Binder mutations against a ChsH2 rubredoxin-like zinc ribbon domain-containing protein

The target is a bacterial ChsH2 rubredoxin-like zinc ribbon domain-containing protein, or possibly one domain of it: MEKIVKRYYDALDEGQLLGRQCSGCGAVEFPPVLTCNACGELHDMNWIEISGKGRMVDFFLPGMMTHQPVNDDLKPYAYGSVEIAEGAYFNCIIKGVRKKNRDFMEAHLPDVPVHAVIVPRDGYKMVVFAVDEDFLGKAP

The starting minibinder: QSAAEKLLDVIENGGSPQEQLEVANKLMNEVPATHKSHMLYGRILQAFEQGDKKKAKKYLDKLIEIYENQ

Here is the predicted structure of the unmutated complex.
């Protein structure tokens, strides 16, 4: 577990997204895990590079009960769920979603195009997603 | 009283924000932690903030459905 976590964050420091893929069933895990959650078998998990492409399948806007001030630098954003191109789901901050474009984004679920962005935090990096620029330009 | 029943009561009777958050957090301990359950939880809280009891109940019913089908 610690070795998997270390490799994941070291890769983020170098601008690379890593996941793991089950050698038995082909399921992808992102973030990477020790064992396959899909088939439950003890097959080897292979490290793979994640492209960073995906689609936002759901979201909600931060409000009084869910707002976290440490993320104000990323505004405007939503809390969302992304299906990455490799087939896994990743819950994350999604930049570019705001109250003004909420109805537009809702109307295009689950197919809002998004891409990964690696952002610095205090002593580490984390992955967020952002609505693709050309798609965002179509919103009111 | 189950966490789902408590949350339904809070939806219907409009408890405090802290009370709403406490009940929603307890419910999340009773369902599988998946991307869907996390999104439904967040949408329930968003509906509370908007005063939209109809949406809050809609999303709660979906969350209960996940719990009952597991």
């Amino acid at each position: 577990m610690e070795k998997i976590v270390k490799r994941y964050y070291d890769a983020l420091d170098e601008g690379q997204l890593l996941g793991r893929q089950c050698s038995g069933c082909g399921a992808v895990e992102f973030p990477p895990v020790l064992t396959c959650n899909a088939c439950g078998e003890l097959h080897d998990m292979n490290w793979i590079e994640i492209s960073g492409k995906g689609r936002m399948v759901d979201f909600f806007l931060p409000g009084m009960m869910t707002h976290q001030p440490v993320n104000d630098d990323l505004k405007p954003y939503a809390y969302g769920s992304v299906e990455i191109a490799e087939g896994a789901y990743f819950n994350c901050i999604i930049k570019g979603v705001r109250k003004k474009n909420r109805d537009f984004m809702e109307a295009h679920l689950p197919d809002v195009p998004v891409h990964a962005v690696i952002v610095p935090r205090d002593g580490y990096k984390m992955v967020v997603f952002a609505v693709d620029e050309d798609f965002l330009g179509k919103a009111p | 009283q189950s966490a789902a029943e408590k949350l339904l009561d809070v939806i219907e009777n409009g408890g405090s924000p802290q009370e709403q958050l406490e009940v929603a957090n307890k419910l999340m301990n009773e369902v599988p932690a998946t991307h869907k359950s996390h999104m439904l939880y967040g949408r329930i809280l968003q509906a509370f903030e908007q005063g939209d009891k109809k949406k809050a109940k809609k999303y709660l019913d979906k969350l209960i459905e996940i719990y009952e089908n597991q």

All structures and changes in binding described here are computed predictions, with no laboratory measurement behind them.

The first mutant is L45M, in the binder's third helix, where leucine rests against target M65 and T66. It underperforms in silico against the baseline, meaning the best design so far, here the starting sequence. No reliable bound arrangement emerges. Methionine is also hydrophobic, so leucine's branched shape may matter.

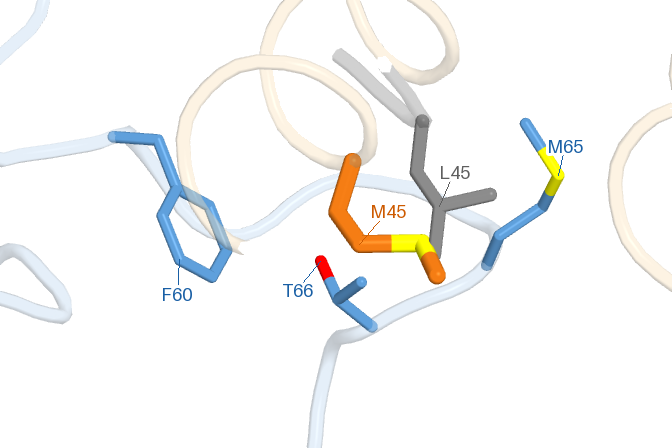
L45M overlaid on the baseline pose near target F60, M65 and T66, with the old side chain gray, the new orange and the target blue. Throughout, dashed lines are the polar contacts of just the one model drawn; the text follows the consensus of the predictions, so the two can differ.

L45S puts a small polar residue in place of the same leucine, against target M65 and T66. Predicted affinity falls, and the binder's placement is uncertain. Serine probably covers too little of this patch, so both substitutions suggest a need for leucine's size and shape.

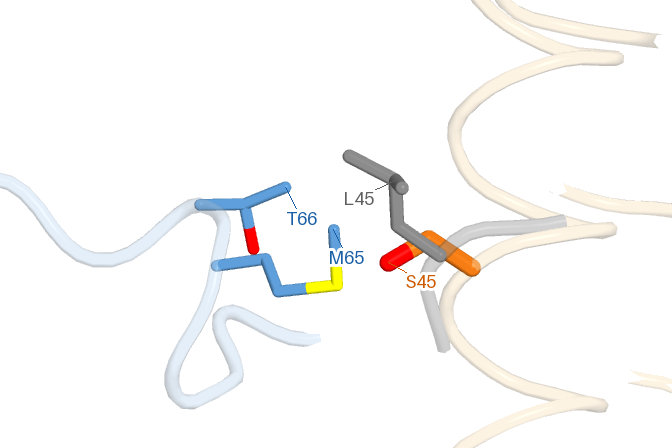
L45S beside target M65 and T66.

H38Q changes a third-helix histidine that only grazes target F60 and N91. The mutant outperforms the baseline in silico and takes its place. Binder Q38 hydrogen-bonds to target N91, probably because its flexible amide reaches a partner that the rigid ring could not engage well.

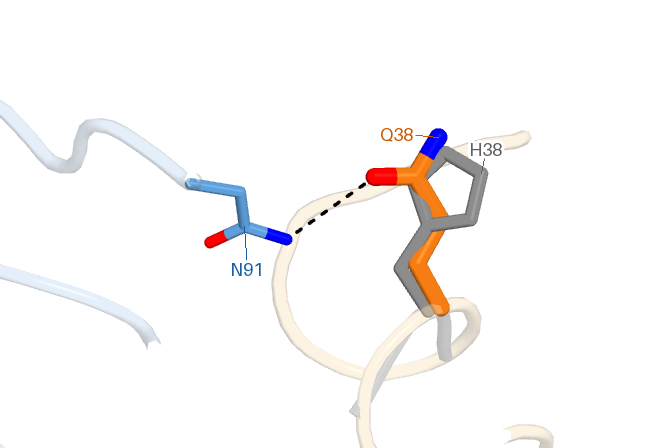
H38Q beside target N91.

R43Y replaces a third-helix arginine that forms salt bridges with target D58 and E106 and hydrogen-bonds to the backbone of target F59. Predicted affinity falls sharply, leaving no trustworthy pose. The likely cause is that neutral tyrosine cannot balance this acidic patch.

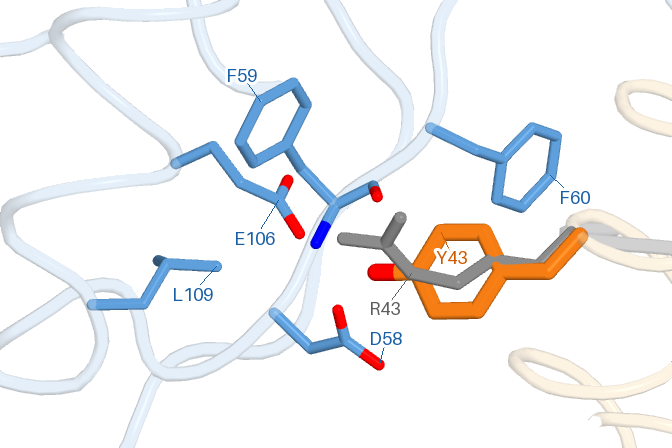
R43Y overlaid on the baseline pose near target D58, F59 and E106.

E49M alters a third-helix glutamate that lies along the target's G63, M64 and M65 loop, hydrogen-bonding to the backbone of both methionines. The mutation is predicted to diminish binding greatly. The complex cannot be modelled with confidence, plausibly because methionine is a poor substitute for a carboxylate that accepts backbone hydrogen bonds.

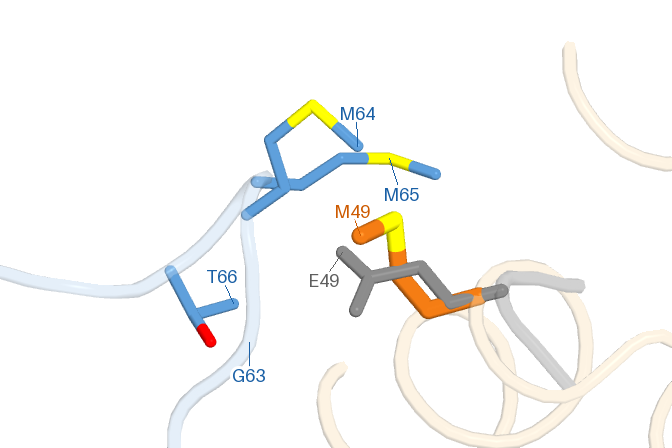
E49M overlaid on the baseline pose near target G63, M64 and M65.

G42L adds a side chain to the third helix where glycine just brushes target F60. This mutant underperforms badly in silico and has no dependable pose. Although glycine is usually unfavorable in a helix, here it probably allows a close approach that leucine would obstruct.

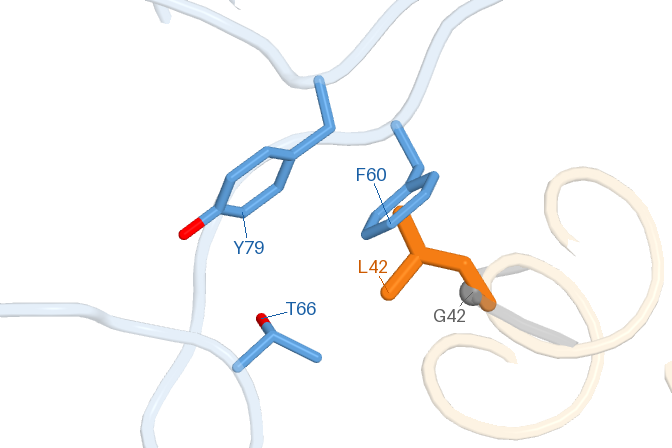
G42L overlaid on the baseline pose near target F60, T66 and Y79.

Q50E places a negative charge on the third helix, where glutamine makes only marginal contact with target R102. Predicted affinity rises, and Q50E joins H38Q in the baseline. Binder E50 forms a salt bridge with that arginine, which sits in a target helix. The side chain's shape hardly changes, so charge is the likely explanation.

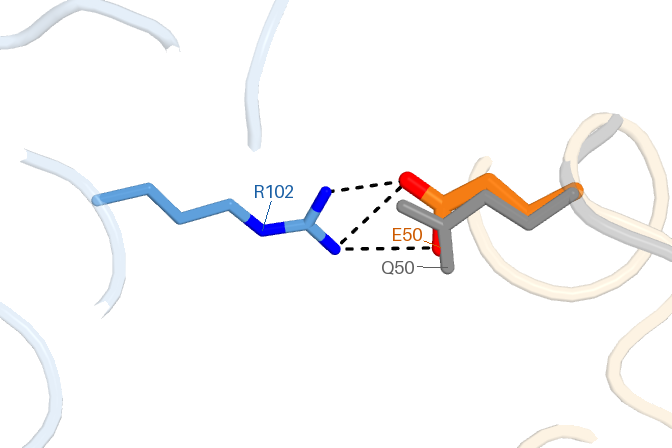
Q50E beside target R102.

E49A trims the glutamate that lies against target G63 and hydrogen-bonds to the M64 and M65 backbone. Predicted affinity falls steeply, and no convincing complex forms. With both a long and a short nonpolar replacement faring poorly, the glutamate's hydrogen bonding looks like the important feature.

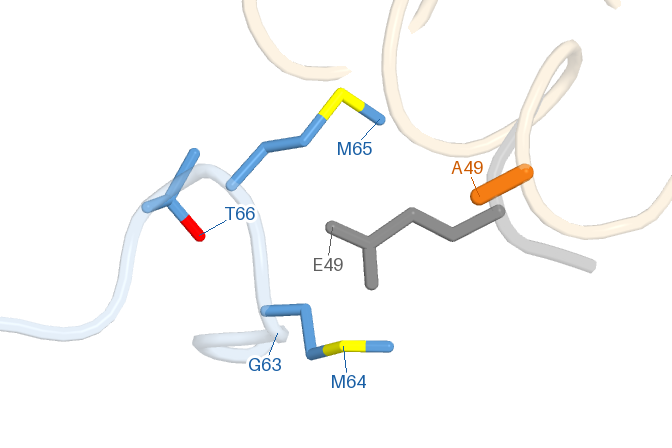
E49A overlaid on the baseline pose near target G63, M64 and M65.

M39Y puts an aromatic ring on the third helix, where methionine nestles against D58, F60, G80 and S81 on the target's strands. It is predicted to diminish binding severely. No pose is reliable enough to inspect, but a broad, rigid ring may not fit where a slender chain does.

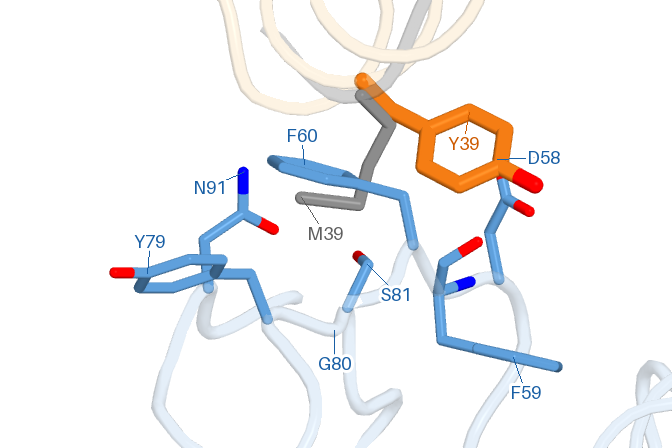
M39Y overlaid on the baseline pose near target D58, F60, G80 and S81.

H35F replaces a third-helix histidine that leans on target Y89 and hydrogen-bonds through its own backbone to target N91. The mutant underperforms in silico by a wide margin. Binder F35 still meets target Y89, but the hydrogen bond is gone. Perhaps the larger ring pushes the backbone out of position.

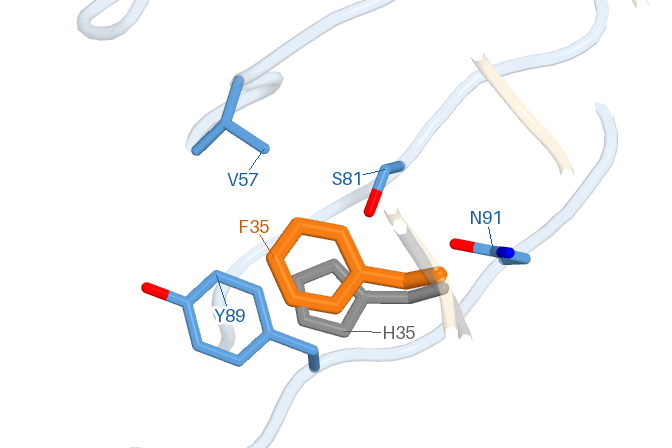
H35F among target V57, S81, Y89 and N91.

E50K reverses the charge of the binder residue paired with target R102. Predicted affinity falls a long way, and the binding geometry becomes uncertain. Repulsion between lysine and arginine is the likely reason, consistent with acidic ranking above neutral here, and neutral above basic.

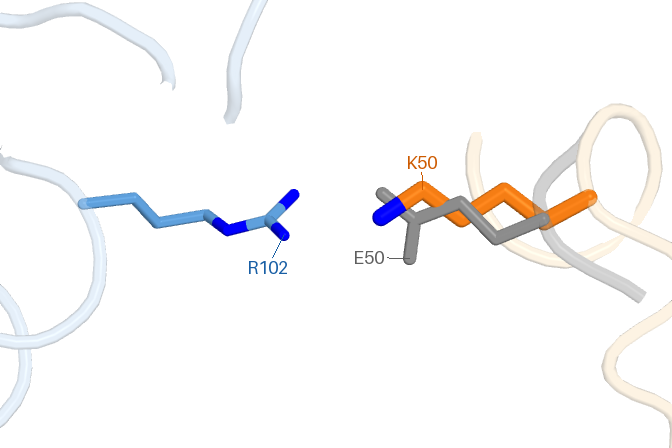
E50K beside target R102.

H35P swaps in proline for the histidine next to target Y89 and N91. Predicted affinity is essentially unchanged, and the baseline keeps histidine. Proline preserves both the packing against target Y89 and the backbone hydrogen bond to target N91, suggesting that histidine's ring is dispensable.

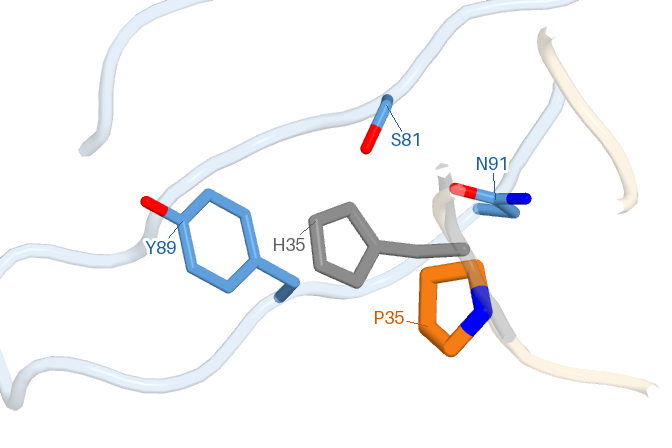
H35P among target S81, Y89 and N91.

M39F substitutes phenylalanine for the methionine seated on target D58, F60, G80 and S81. In silico it underperforms heavily, with no well-defined docking. Phenylalanine lacks tyrosine's hydroxyl yet fares similarly, which points to the ring as the problem.

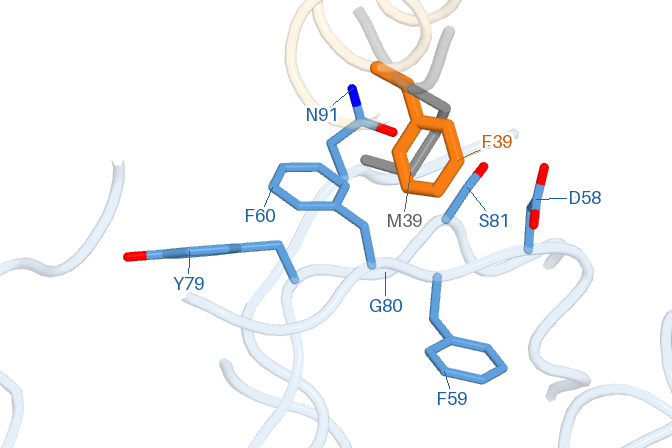
M39F among target D58, F60, G80 and S81.

H35Q offers a flexible amide where histidine contacts target Y89 and N91. It is predicted to diminish binding. Yet binder Q35 keeps those interactions, packs against target S81 and N91, and hydrogen-bonds to that serine, while binder M39 gains contact with target F59. The contacts do not explain the decline.

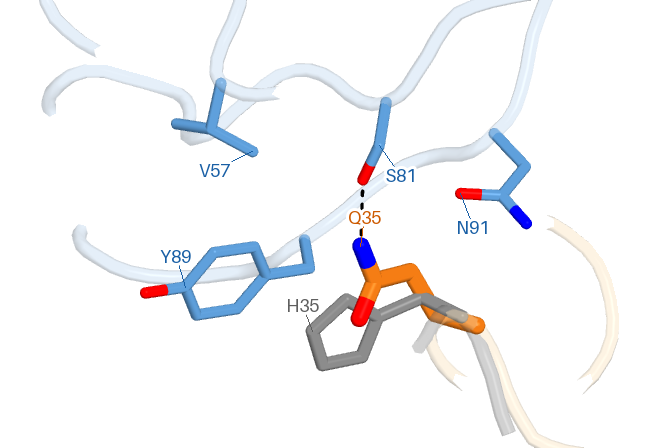
H35Q among target V57, S81, Y89 and N91.

M39Q puts a polar chain of similar length where methionine meets target D58, F60, G80 and S81. Predicted affinity falls sharply. Glutamine touches the same residues, but binder E49 loses its packing and hydrogen bond with target M65. Burying an amide is probably costly, so together with the aromatic mutants this suggests that the site needs a chain both slim and nonpolar.

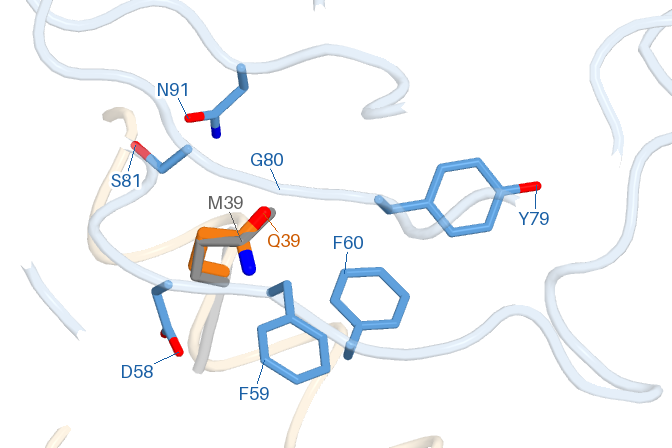
M39Q among target D58, F60, G80 and S81.

Q20V changes a residue in the binder's second helix that has no consistent contact with the target. The mutation is predicted to boost binding and is carried into the baseline. Binder V20 only skims target M65, but binder P17 and F48 now pack against that methionine, while binder E49 gives up its packing and hydrogen bond there. The benefit may be indirect, with valine helping target M65 settle into more hydrophobic surroundings.

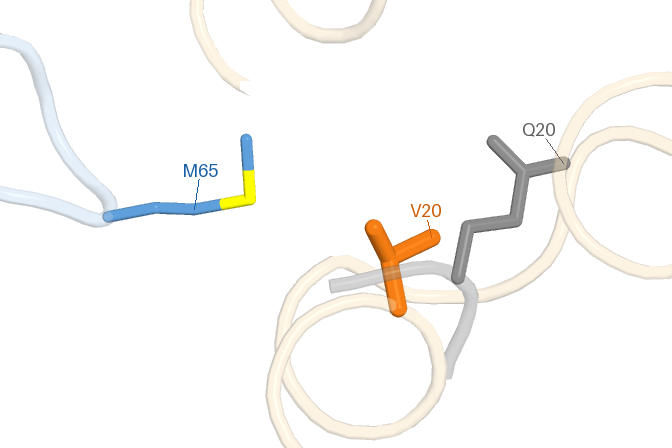
Q20V near target M65, with the previous binder overlaid on the new pose.

H35T installs a small, branched residue where histidine meets target Y89 and N91. The mutant performs about like the baseline in silico and is not retained. Threonine packs against both residues and keeps the backbone hydrogen bond, and binder P17 gains contact with target M64. As with proline, a compact side chain seems sufficient.

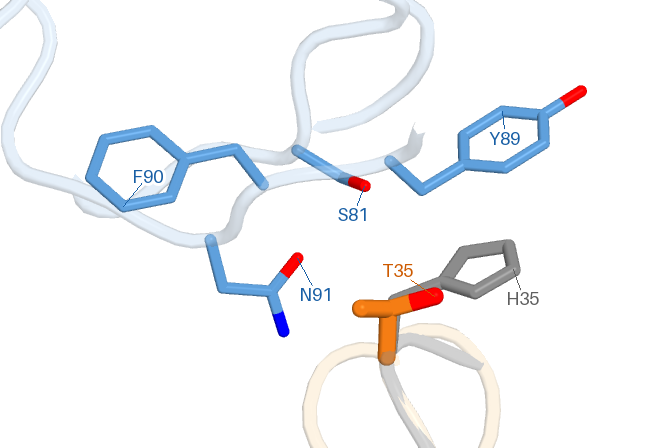
H35T among target S81, Y89, F90 and N91.

H35Q returns, now on the baseline containing V20, where histidine still contacts target Y89 and N91. Again predicted affinity falls. Glutamine makes the same contacts as before, including the hydrogen bond to target S81. They leave the result unexplained, though ordering a flexible chain may carry a cost.

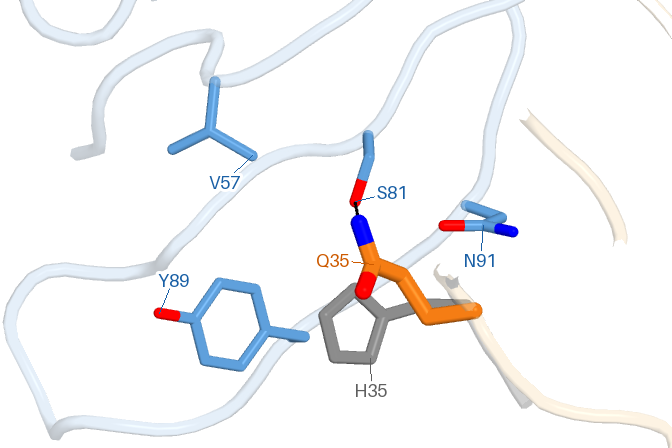
H35Q among target V57, S81, Y89 and N91.

K26A shortens a second-helix lysine that makes no lasting contact with the target. Predicted affinity holds about level, and the baseline stands. Alanine does not engage the target either, so this position probably contributes little to the interface.

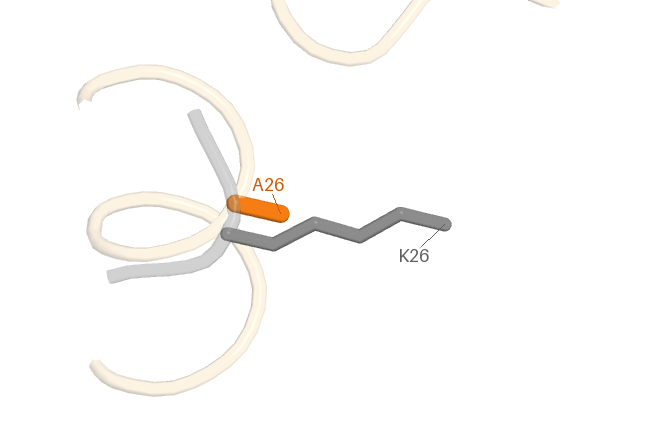
K26A, with no target residue near enough to draw.

The best design overall is H38Q+Q50E+Q20V, which far outperforms the starting design in silico and has a confidently predicted interface: QSAAEKLLDVIENGGSPQEVLEVANKLMNEVPATHKSQMLYGRILQAFEEGDKKKAKKYLDKLIEIYENQ

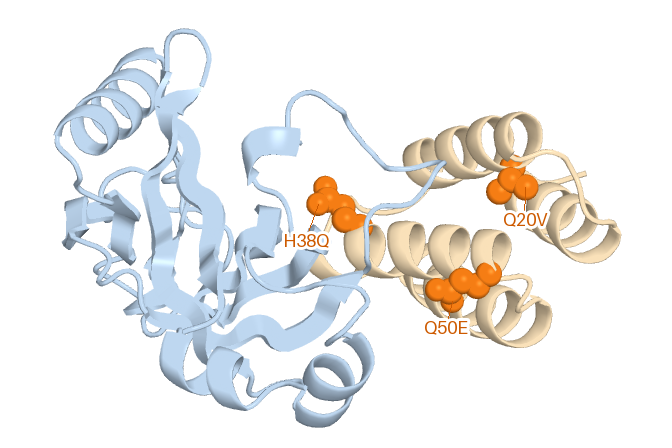
The final complex, with the target pale blue, the binder pale orange and the side chains changed by H38Q+Q50E+Q20V as orange spheres.

The predictions favor a binder whose third helix carries most of the interface. Against the target's strands, they favor slim, nonpolar methionine at binder position 39, glycine at 42 for clearance, and glutamine at 38 to hydrogen-bond with target N91. Binder position 35 accepts histidine, proline or threonine beside target Y89. Charges should be complementary, with binder R43 facing target D58 and E106, and binder E50 facing target R102.

Along the target's loop, the favored design uses binder E49 to hydrogen-bond with the backbone of target M64. Binder Q46, never varied here, does likewise with target L61. Target M65 is best met by a hydrophobic cluster of binder P17, L21, L45 and F48, with V20 nearby.

On the binder, the predictions argue against aromatic rings or glutamine at 39, bulk at 42, phenylalanine or glutamine at 35, and methionine or serine at 45. They also disfavor losing the arginine at 43, making 49 nonpolar, or placing a positive charge at 50.